# Mutating a minibinder against an Enterococcus PTS protein

The starting design is a helical minibinder of 94 residues, set against a PTS EIIB type-3 domain-containing protein from Enterococcus. Every structure here is predicted, and every binding outcome is inferred from those models rather than measured.

Target sequence: MKKELVLGNDQMKEKQIIVFGVTSMSTDSTLYTNLLVTKMNNFAKKQHLLVHVDMQSISKLEQFAKTADVILLSPELSSMKETIIKEYPTKIIEVIDMKDYGLLNAENILKKFLITKLEKK

Starting binder: SDEDEEALLASLSPVERQAAENFDYLIATGNEDVFRRLRREGADALVRAFRRFRRELRRRLRRGPPSEEELRRFRARARREVLAILAALRAARQ

Here is the predicted structure of the unmutated complex.
């Protein structure tokens, strides 16, 4: 039996994950990212994970980044990662892997976050 | 065969490898830099295939979320066509 707890008692508040994407391109990108976010929330609900995932345009970064515990960048925003880390040094900031995004691998994306948090203990 | 696929994958240029490894991403979002680089290498047929699959996916997504099986079948068909086009390009260069 596994003794280690993911998100222990001192983290009882729901974590807010925001996926930032490009809105200037097309509704096609928005539809695919929305499908990914929906699958992430469905996986979190099934696994009783205390996380909620929203989607926002990168143009609204300043408006919404403060409310996020985790900032996820869609793969086309990878070049902005270092700038965003400097602006929000206390946030968890990650770029979604192209393979995970293309496969809509919501479970793998969420597990990478949980594993990273466990390893930082 | 698995051996023929391995030989094909080993022969890929950098941009062809990127296209084969990330075809789901390229179909979902497009990438004009990757498409331009593929056209420079004479892979116009591959770019046309990506654009056809992107249009097909877009039409499907407008009708609501696809089932897991629909996505799996779509991806399998797309992969087969991508590999077939890459094989034809390799044969033409020999």
């Amino acid at each position: 039996m596994k003794k280690e707890l993911v998100l222990g008692n001192d983290q009882m508040k729901e974590k807010q994950i925001i996926v930032f994407g490009v809105t200037s391109m097309s509704t096609d990108s928005t539809l695919y990212t929305n499908l990914l976010v929906t699958k992430m929330n469905n996986f979190a609900k099934k696994q009783h994970l205390l996380v909620h995932v929203d989607m926002q345009s990168i143009s609204k970064l300043e408006q919404f980044a403060k409310t996020a515990d985790v900032i996820l960048l869609s793969p086309e925003l990878s070049s902005m990662k270092e700038t965003i880390i400097k602006e929000y040094p206390t946030k968890i900031i990650e770029v979604i892997d192209m393979k995970d995004y293309g496969l809509l691998n919501a479970e793998n994306i969420l597990k990478k976050f949980l594993i990273t948090k466990l390893e930082k203990k | 065969s698995d051996e023929d696929e391995e030989a094909l994958l080993a022969s890929l240029s950098p941009v062809e490898r990127q296209a084969a490894e990330n075809f789901d991403y390229l179909i979902a979002t497009g990438n004009e830099d990757v498409f331009r680089r593929l056209r420079r290498e004479g892979a116009d047929a591959l770019v046309r295939a990506f654009r056809r699959f992107r249009r097909e996916l877009r039409r499907r997504l407008r009708r609501g979320p696809p089932s897991e099986e629909e996505l799996r079948r779509f991806r399998a068909r797309a992969r087969r066509e991508v590999l077939a086009i890459l094989a034809a390009l390799r044969a033409a260069r020999q």

On the binder's second helix, Y25 rests against target P75, M98 and Y101 and hydrogen bonds to E76. Around it, binder N22, D24, A28 and T29 meet target M98, G102, Y32 and Y101, respectively.

From the fourth helix, binder L57 and L61 lie against target Y32 and L31, while R58 forms a salt bridge with target D28. Binder P66, in the following loop, touches target L35. On the fifth helix, binder E68 pairs with target K39, and R75 reaches the target backbone at G102 and L103.

Each mutant is compared with the parent sequence, meaning the best design up to that point.

## R75→F

Binder R75 lies against target L103 and hydrogen bonds to the backbone of G102 and L103. With phenylalanine here, predicted affinity falls.

The ring still touches target L103, and binder L71 picks up target L104, but the backbone bonds disappear, as does the salt bridge from binder E68 to target K39. Extra nonpolar contact apparently cannot repay those polar losses.

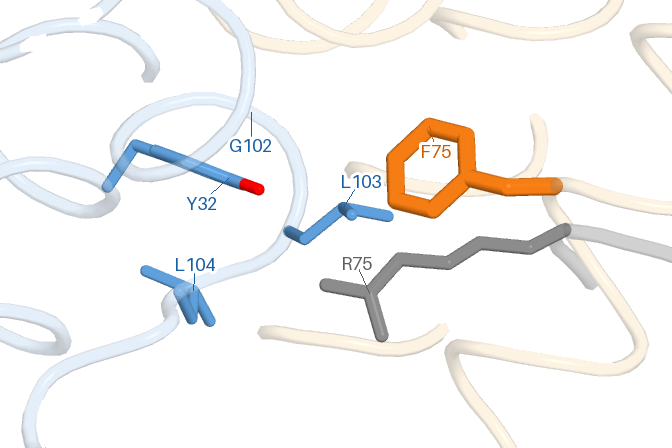
R75→F beside target Y32, G102, L103 and L104, with the old side chain in gray, the new one in orange and target residues in blue. These views use one predicted model apiece and draw its polar contacts as dashes; the text goes by what most predictions agree on, which may be fewer bonds.

## Y25→W

Tryptophan replaces the binder tyrosine that sits against target P75, M98 and Y101 and bonds to E76. The mutant ranks worse.

Its placement on the target is uncertain. Tryptophan is bulkier and lacks tyrosine's hydroxyl, so it may suit neither the available space nor target E76.

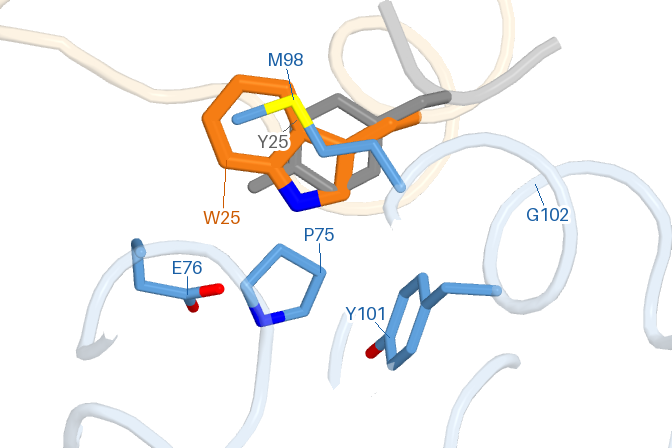
Y25→W among target P75, E76, M98, Y101 and G102.

## Y25→F and R75→E

These mutations change binder Y25, the partner of target E76, and binder R75, which bonds to the target backbone at G102 and L103. Predicted affinity falls steeply.

No reliable bound arrangement emerges. Phenylalanine lacks the hydroxyl, and glutamate cannot donate hydrogen bonds as arginine does. Either loss could matter, and this mutant cannot separate them.

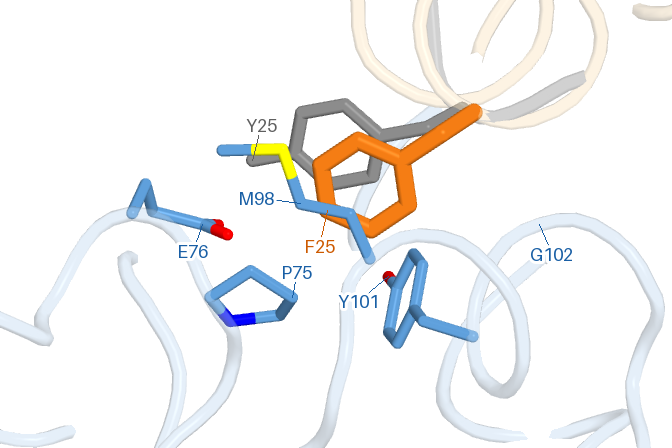
Y25→F laid onto the parent's pose, near target P75, E76, M98 and Y101.

## R75→M

Methionine takes the place of the binder arginine that reaches target G102 and L103. This mutant is predicted to bind far worse.

The model cannot place it with confidence. Methionine is long and flexible but has no charged, hydrogen-bonding tip, which suggests that reach alone is insufficient here.

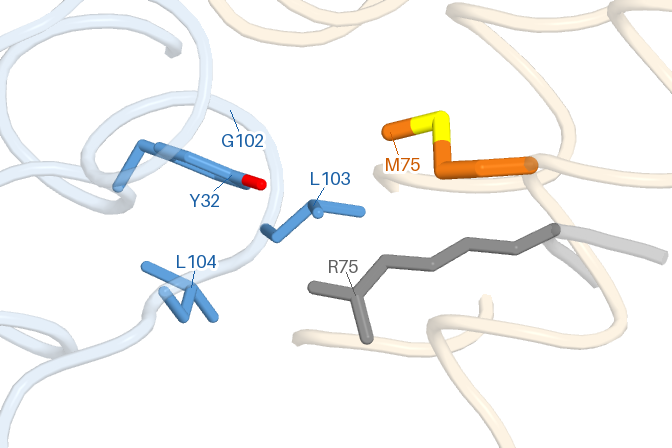
R75→M with target Y32, G102, L103 and L104.

## D24→Q and Y25→M

Binder D24 touches target G102, next to where the binder's Y25 ring meets target P75, M98 and Y101. Mutating both gives a design that ranks far worse.

There is no dependable pose to inspect. Losing both ring and hydroxyl at position 25 is a plausible cause, though the glutamine's share is not isolated.

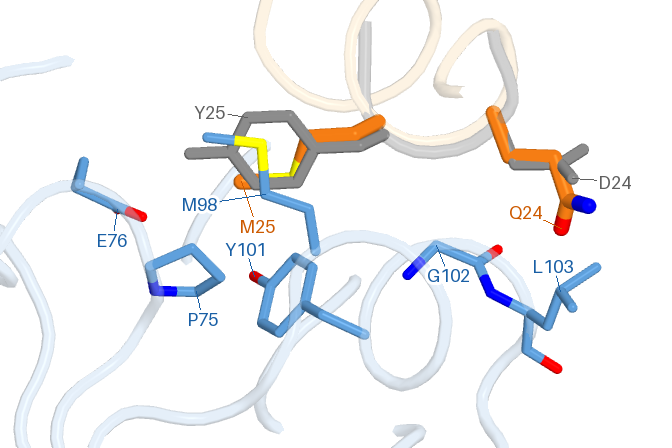
D24→Q and Y25→M overlaid on the parent's pose, with target P75, E76, M98, Y101, G102 and L103.

## D24→P and R58→S

In the parent sequence, binder D24 contacts target G102 and binder R58 pairs with target D28. With proline and serine in their places, predicted affinity rises sharply, and both mutations are carried forward.

P24 touches target L103 as well as G102, while S58 keeps hold of target D28 through a hydrogen bond. Proline's compact, nonpolar ring may suit that target loop, and serine has less flexibility to lose on binding than arginine. Neither can be credited alone.

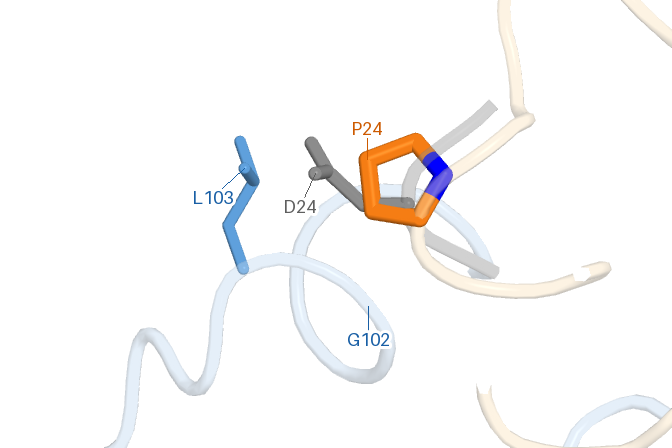
D24→P next to target G102 and L103.

## S58→K and R75→I

Binder S58 now bonds to target D28, and binder R75 to target Y32 and the G102 backbone. The double mutant ranks far worse than the new parent sequence.

K58 still touches target D28 but forms no salt bridge, and I75 keeps only the contact with target L103. Binder L71 gains target L104, yet the hydrogen bonds lost at the mutated positions probably count for more.

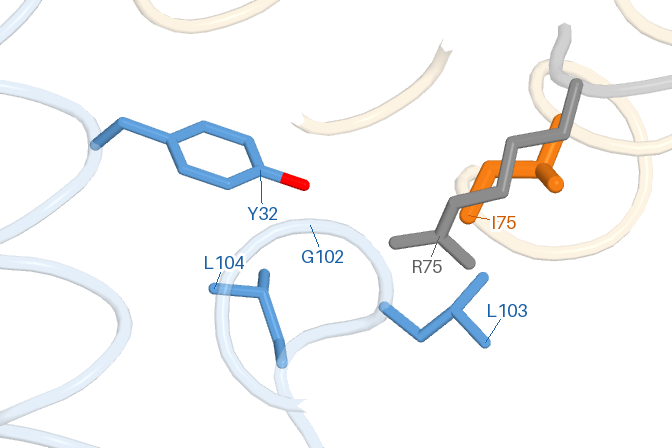
R75→I alongside target Y32, G102, L103 and L104.

## T29→F

Binder T29 contacts only target Y101. The phenylalanine mutant is predicted to bind better and becomes the parent sequence.

Its ring spans target S29, Y32 and Y101. Elsewhere, binder N22 gains a hydrogen bond to the backbone of target K99, while binder Y25 loses its bond to the backbone of target E76. The likely benefit is that a broad aromatic side chain covers the target tyrosines more fully than threonine can.

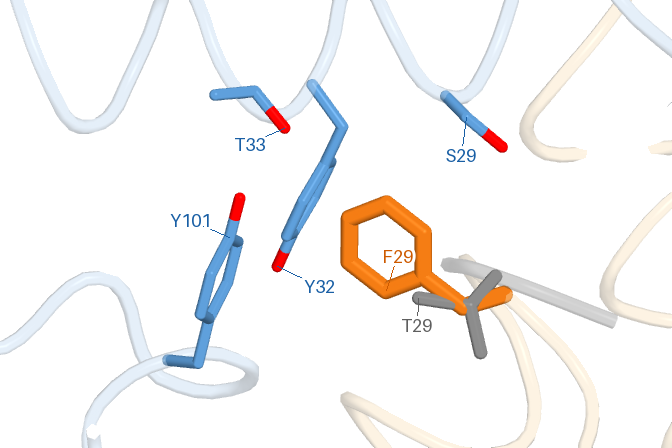
T29→F among target S29, Y32, T33 and Y101.

## F29→V and R75→F

Binder F29 covers target S29, Y32 and Y101, while binder R75 bonds to target Y32 and leans on L103. Predicted affinity falls a long way when both change.

V29 no longer reaches target Y32, and F75 only grazes target Y32 and G102. Binder L57, S58 and P66 also lose their packing against target Y32, D28 and L35, respectively. The interface seems to loosen well beyond the mutated sites.

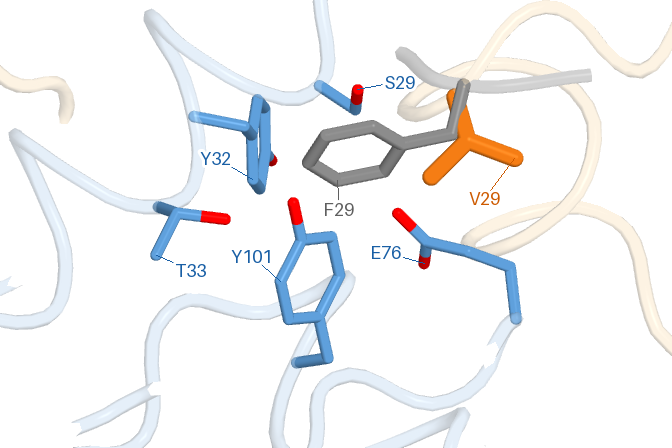
F29→V with target S29, Y32, T33, E76 and Y101.

## S58→P

Proline replaces the binder serine that hydrogen bonds to target D28. The result ranks far worse.

P58 remains against target D28 but cannot donate a hydrogen bond. Proline also lacks the backbone NH that helps hold a helix together, so it may strain the binder's fourth helix.

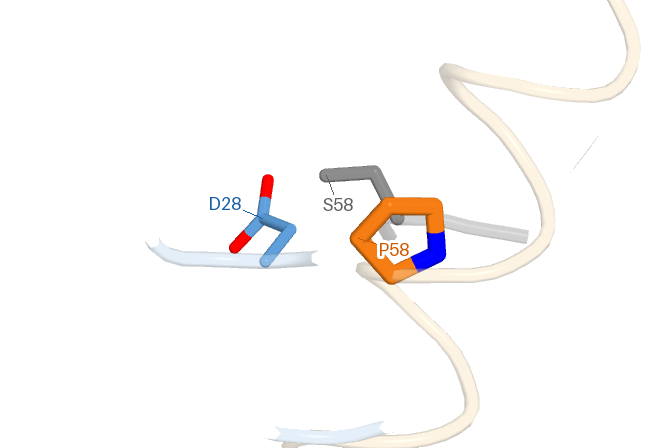
S58→P beside target D28.

## P24→Q

Binder P24 sits against target G102 and L103. Glutamine leaves predicted affinity essentially unchanged, and the parent sequence keeps its proline.

Q24 touches only target G102, and binder R75 loses its hydrogen bond to target Y32. Neither that bond nor proline's contact with target L103 appears essential in this setting.

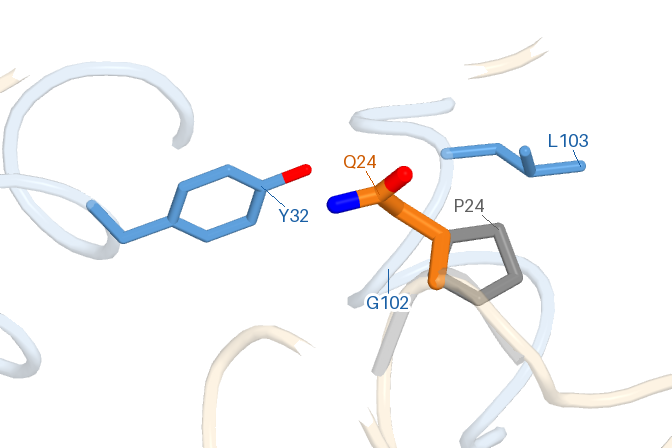
P24→Q near target Y32, G102 and L103.

## Y25→Q and S58→R

Glutamine replaces binder Y25, which contacts target P75, E76, M98 and Y101, and binder S58 reverts to arginine opposite target D28. The pair is predicted to bind far worse.

The bound position is unresolved. Glutamine can hydrogen bond but offers no ring, consistent with a need for tyrosine at 25, although undoing the serine may also contribute.

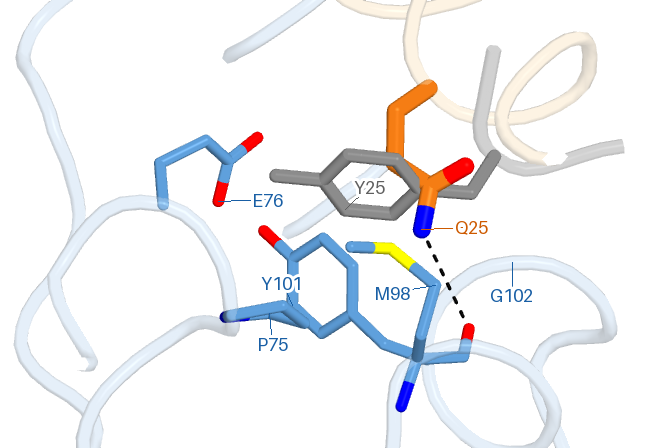
Y25→Q amid target P75, E76, M98, Y101 and G102.

## P24→R

Here the binder proline beside target G102 and L103 becomes arginine. Predicted affinity falls heavily.

The model yields no trustworthy contacts to explain this. Since glutamine is tolerated, losing proline is unlikely to be the cause. Arginine's greater length, or its positive charge near target K99, might be.

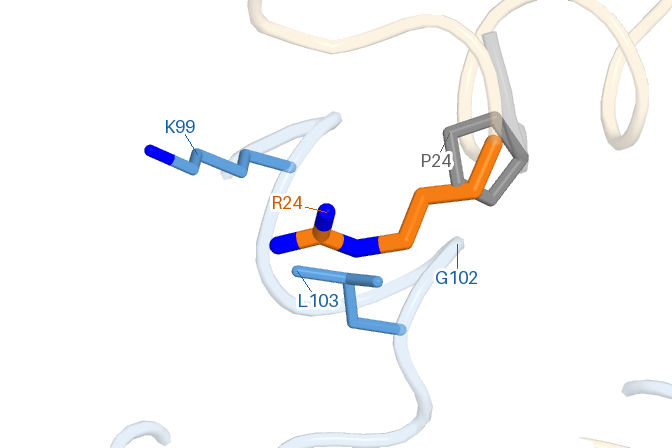
P24→R placed on the parent's pose, with target K99, G102 and L103.

## F29→Y and R62→S

Binder F29 lies against target S29, Y32 and Y101, and in the current parent sequence binder R62 forms a salt bridge with target D28. This mutant ranks worse.

Y29 preserves the ring contacts and adds hydrogen bonds to target T33, but S62 makes no lasting contact. The lost salt bridge may outweigh the new bonds, or burying the hydroxyl may carry its own cost.

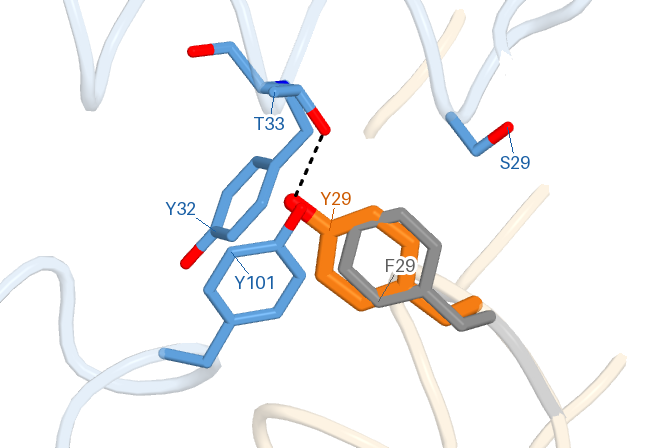
F29→Y against target S29, Y32, T33 and Y101.

## N22→W and R62→E

Binder N22 touches target M98 and bonds to the K99 backbone, while binder R62 pairs with target D28. With both replaced, the design is predicted to bind much worse.

W22 keeps target M98 but loses the hydrogen bond, E62 merely brushes target L31, and the binder shifts position. Repulsion between the new glutamate and target D28 could be responsible, as could tryptophan's bulk.

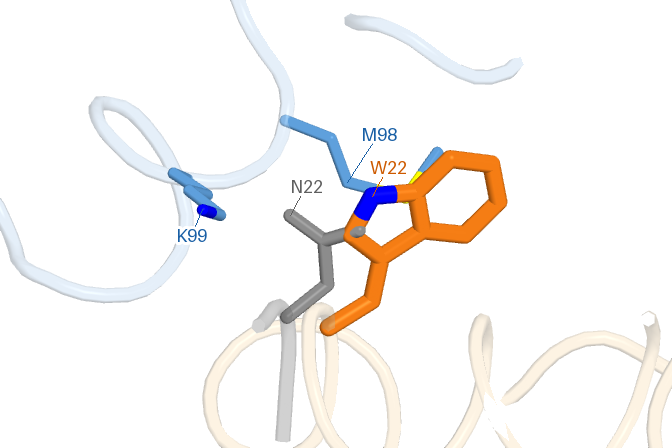
N22→W next to target M98 and K99.

## F29→Q and E68→D

Glutamine replaces the binder ring on target S29, Y32 and Y101, and aspartate shortens the binder's partner for target K39. Predicted affinity falls.

D68 retains the salt bridge. Q29 hydrogen bonds to target S29, T33 and Y101 but leaves Y32. Binder Y25 regains its bond to the target E76 backbone, while binder N22 loses its bond to target K99. Polar bonds seem a poor trade for aromatic packing here, though the shorter acid may share the blame.

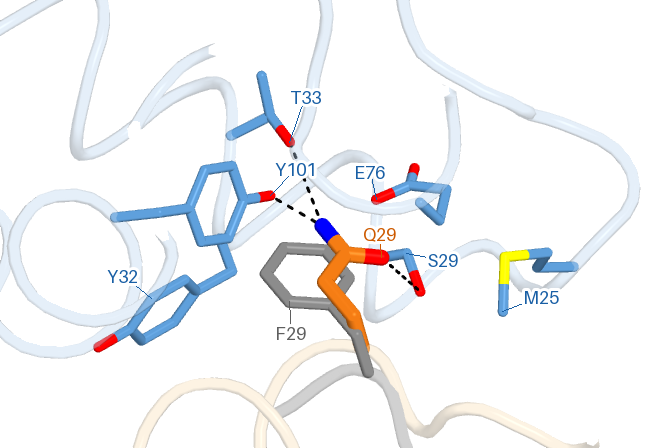
F29→Q surrounded by target M25, S29, Y32, T33, E76 and Y101.

## The design with D24→P, T29→F and R58→S

The best design overall carries these three mutations. It ranks far better than the start, and its interface is predicted with confidence.

Final binder: SDEDEEALLASLSPVERQAAENFPYLIAFGNEDVFRRLRREGADALVRAFRRFRRELSRRLRRGPPSEEELRRFRARARREVLAILAALRAARQ

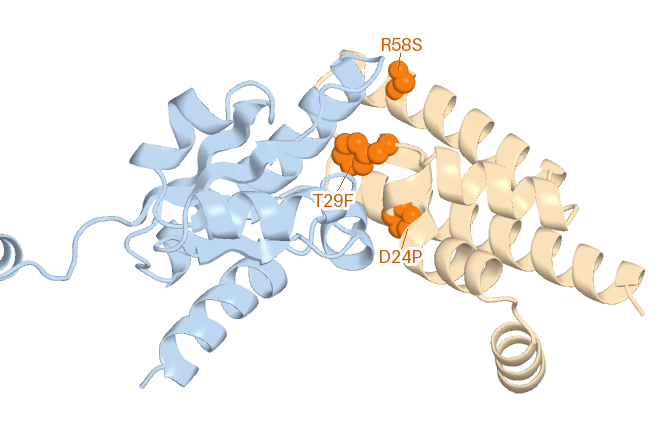
The final complex, with the target in pale blue, the binder in pale orange and side chains that differ from the start as orange spheres.

## What this target wants from a binder

The predictions favor two aromatic residues on the binder's second helix. Tyrosine at 25 combines packing against target P75, M98 and Y101 with a hydrogen bond to E76, and every mutant lacking it ranks worse. Phenylalanine at 29 covers target S29, Y32 and Y101. Nearby, binder position 24 accepts proline or glutamine, but arginine is disfavored.

Around these rings, the models favor polar partners: binder S58 and R62 for target D28, an acid at 68 for target K39, and N22 for the target K99 backbone. Most of that evidence comes from paired mutations, so it is tentative. The case for binder R75, beside target Y32 and L103, is firmer, since phenylalanine and methionine each lower predicted affinity on their own.

The predictions argue against proline at binder position 58 and against trading arginine at 75 for a nonpolar side chain. They also caution against chasing hydrogen bonds for their own sake: both double mutants that add them at binder position 29 rank below the design with phenylalanine.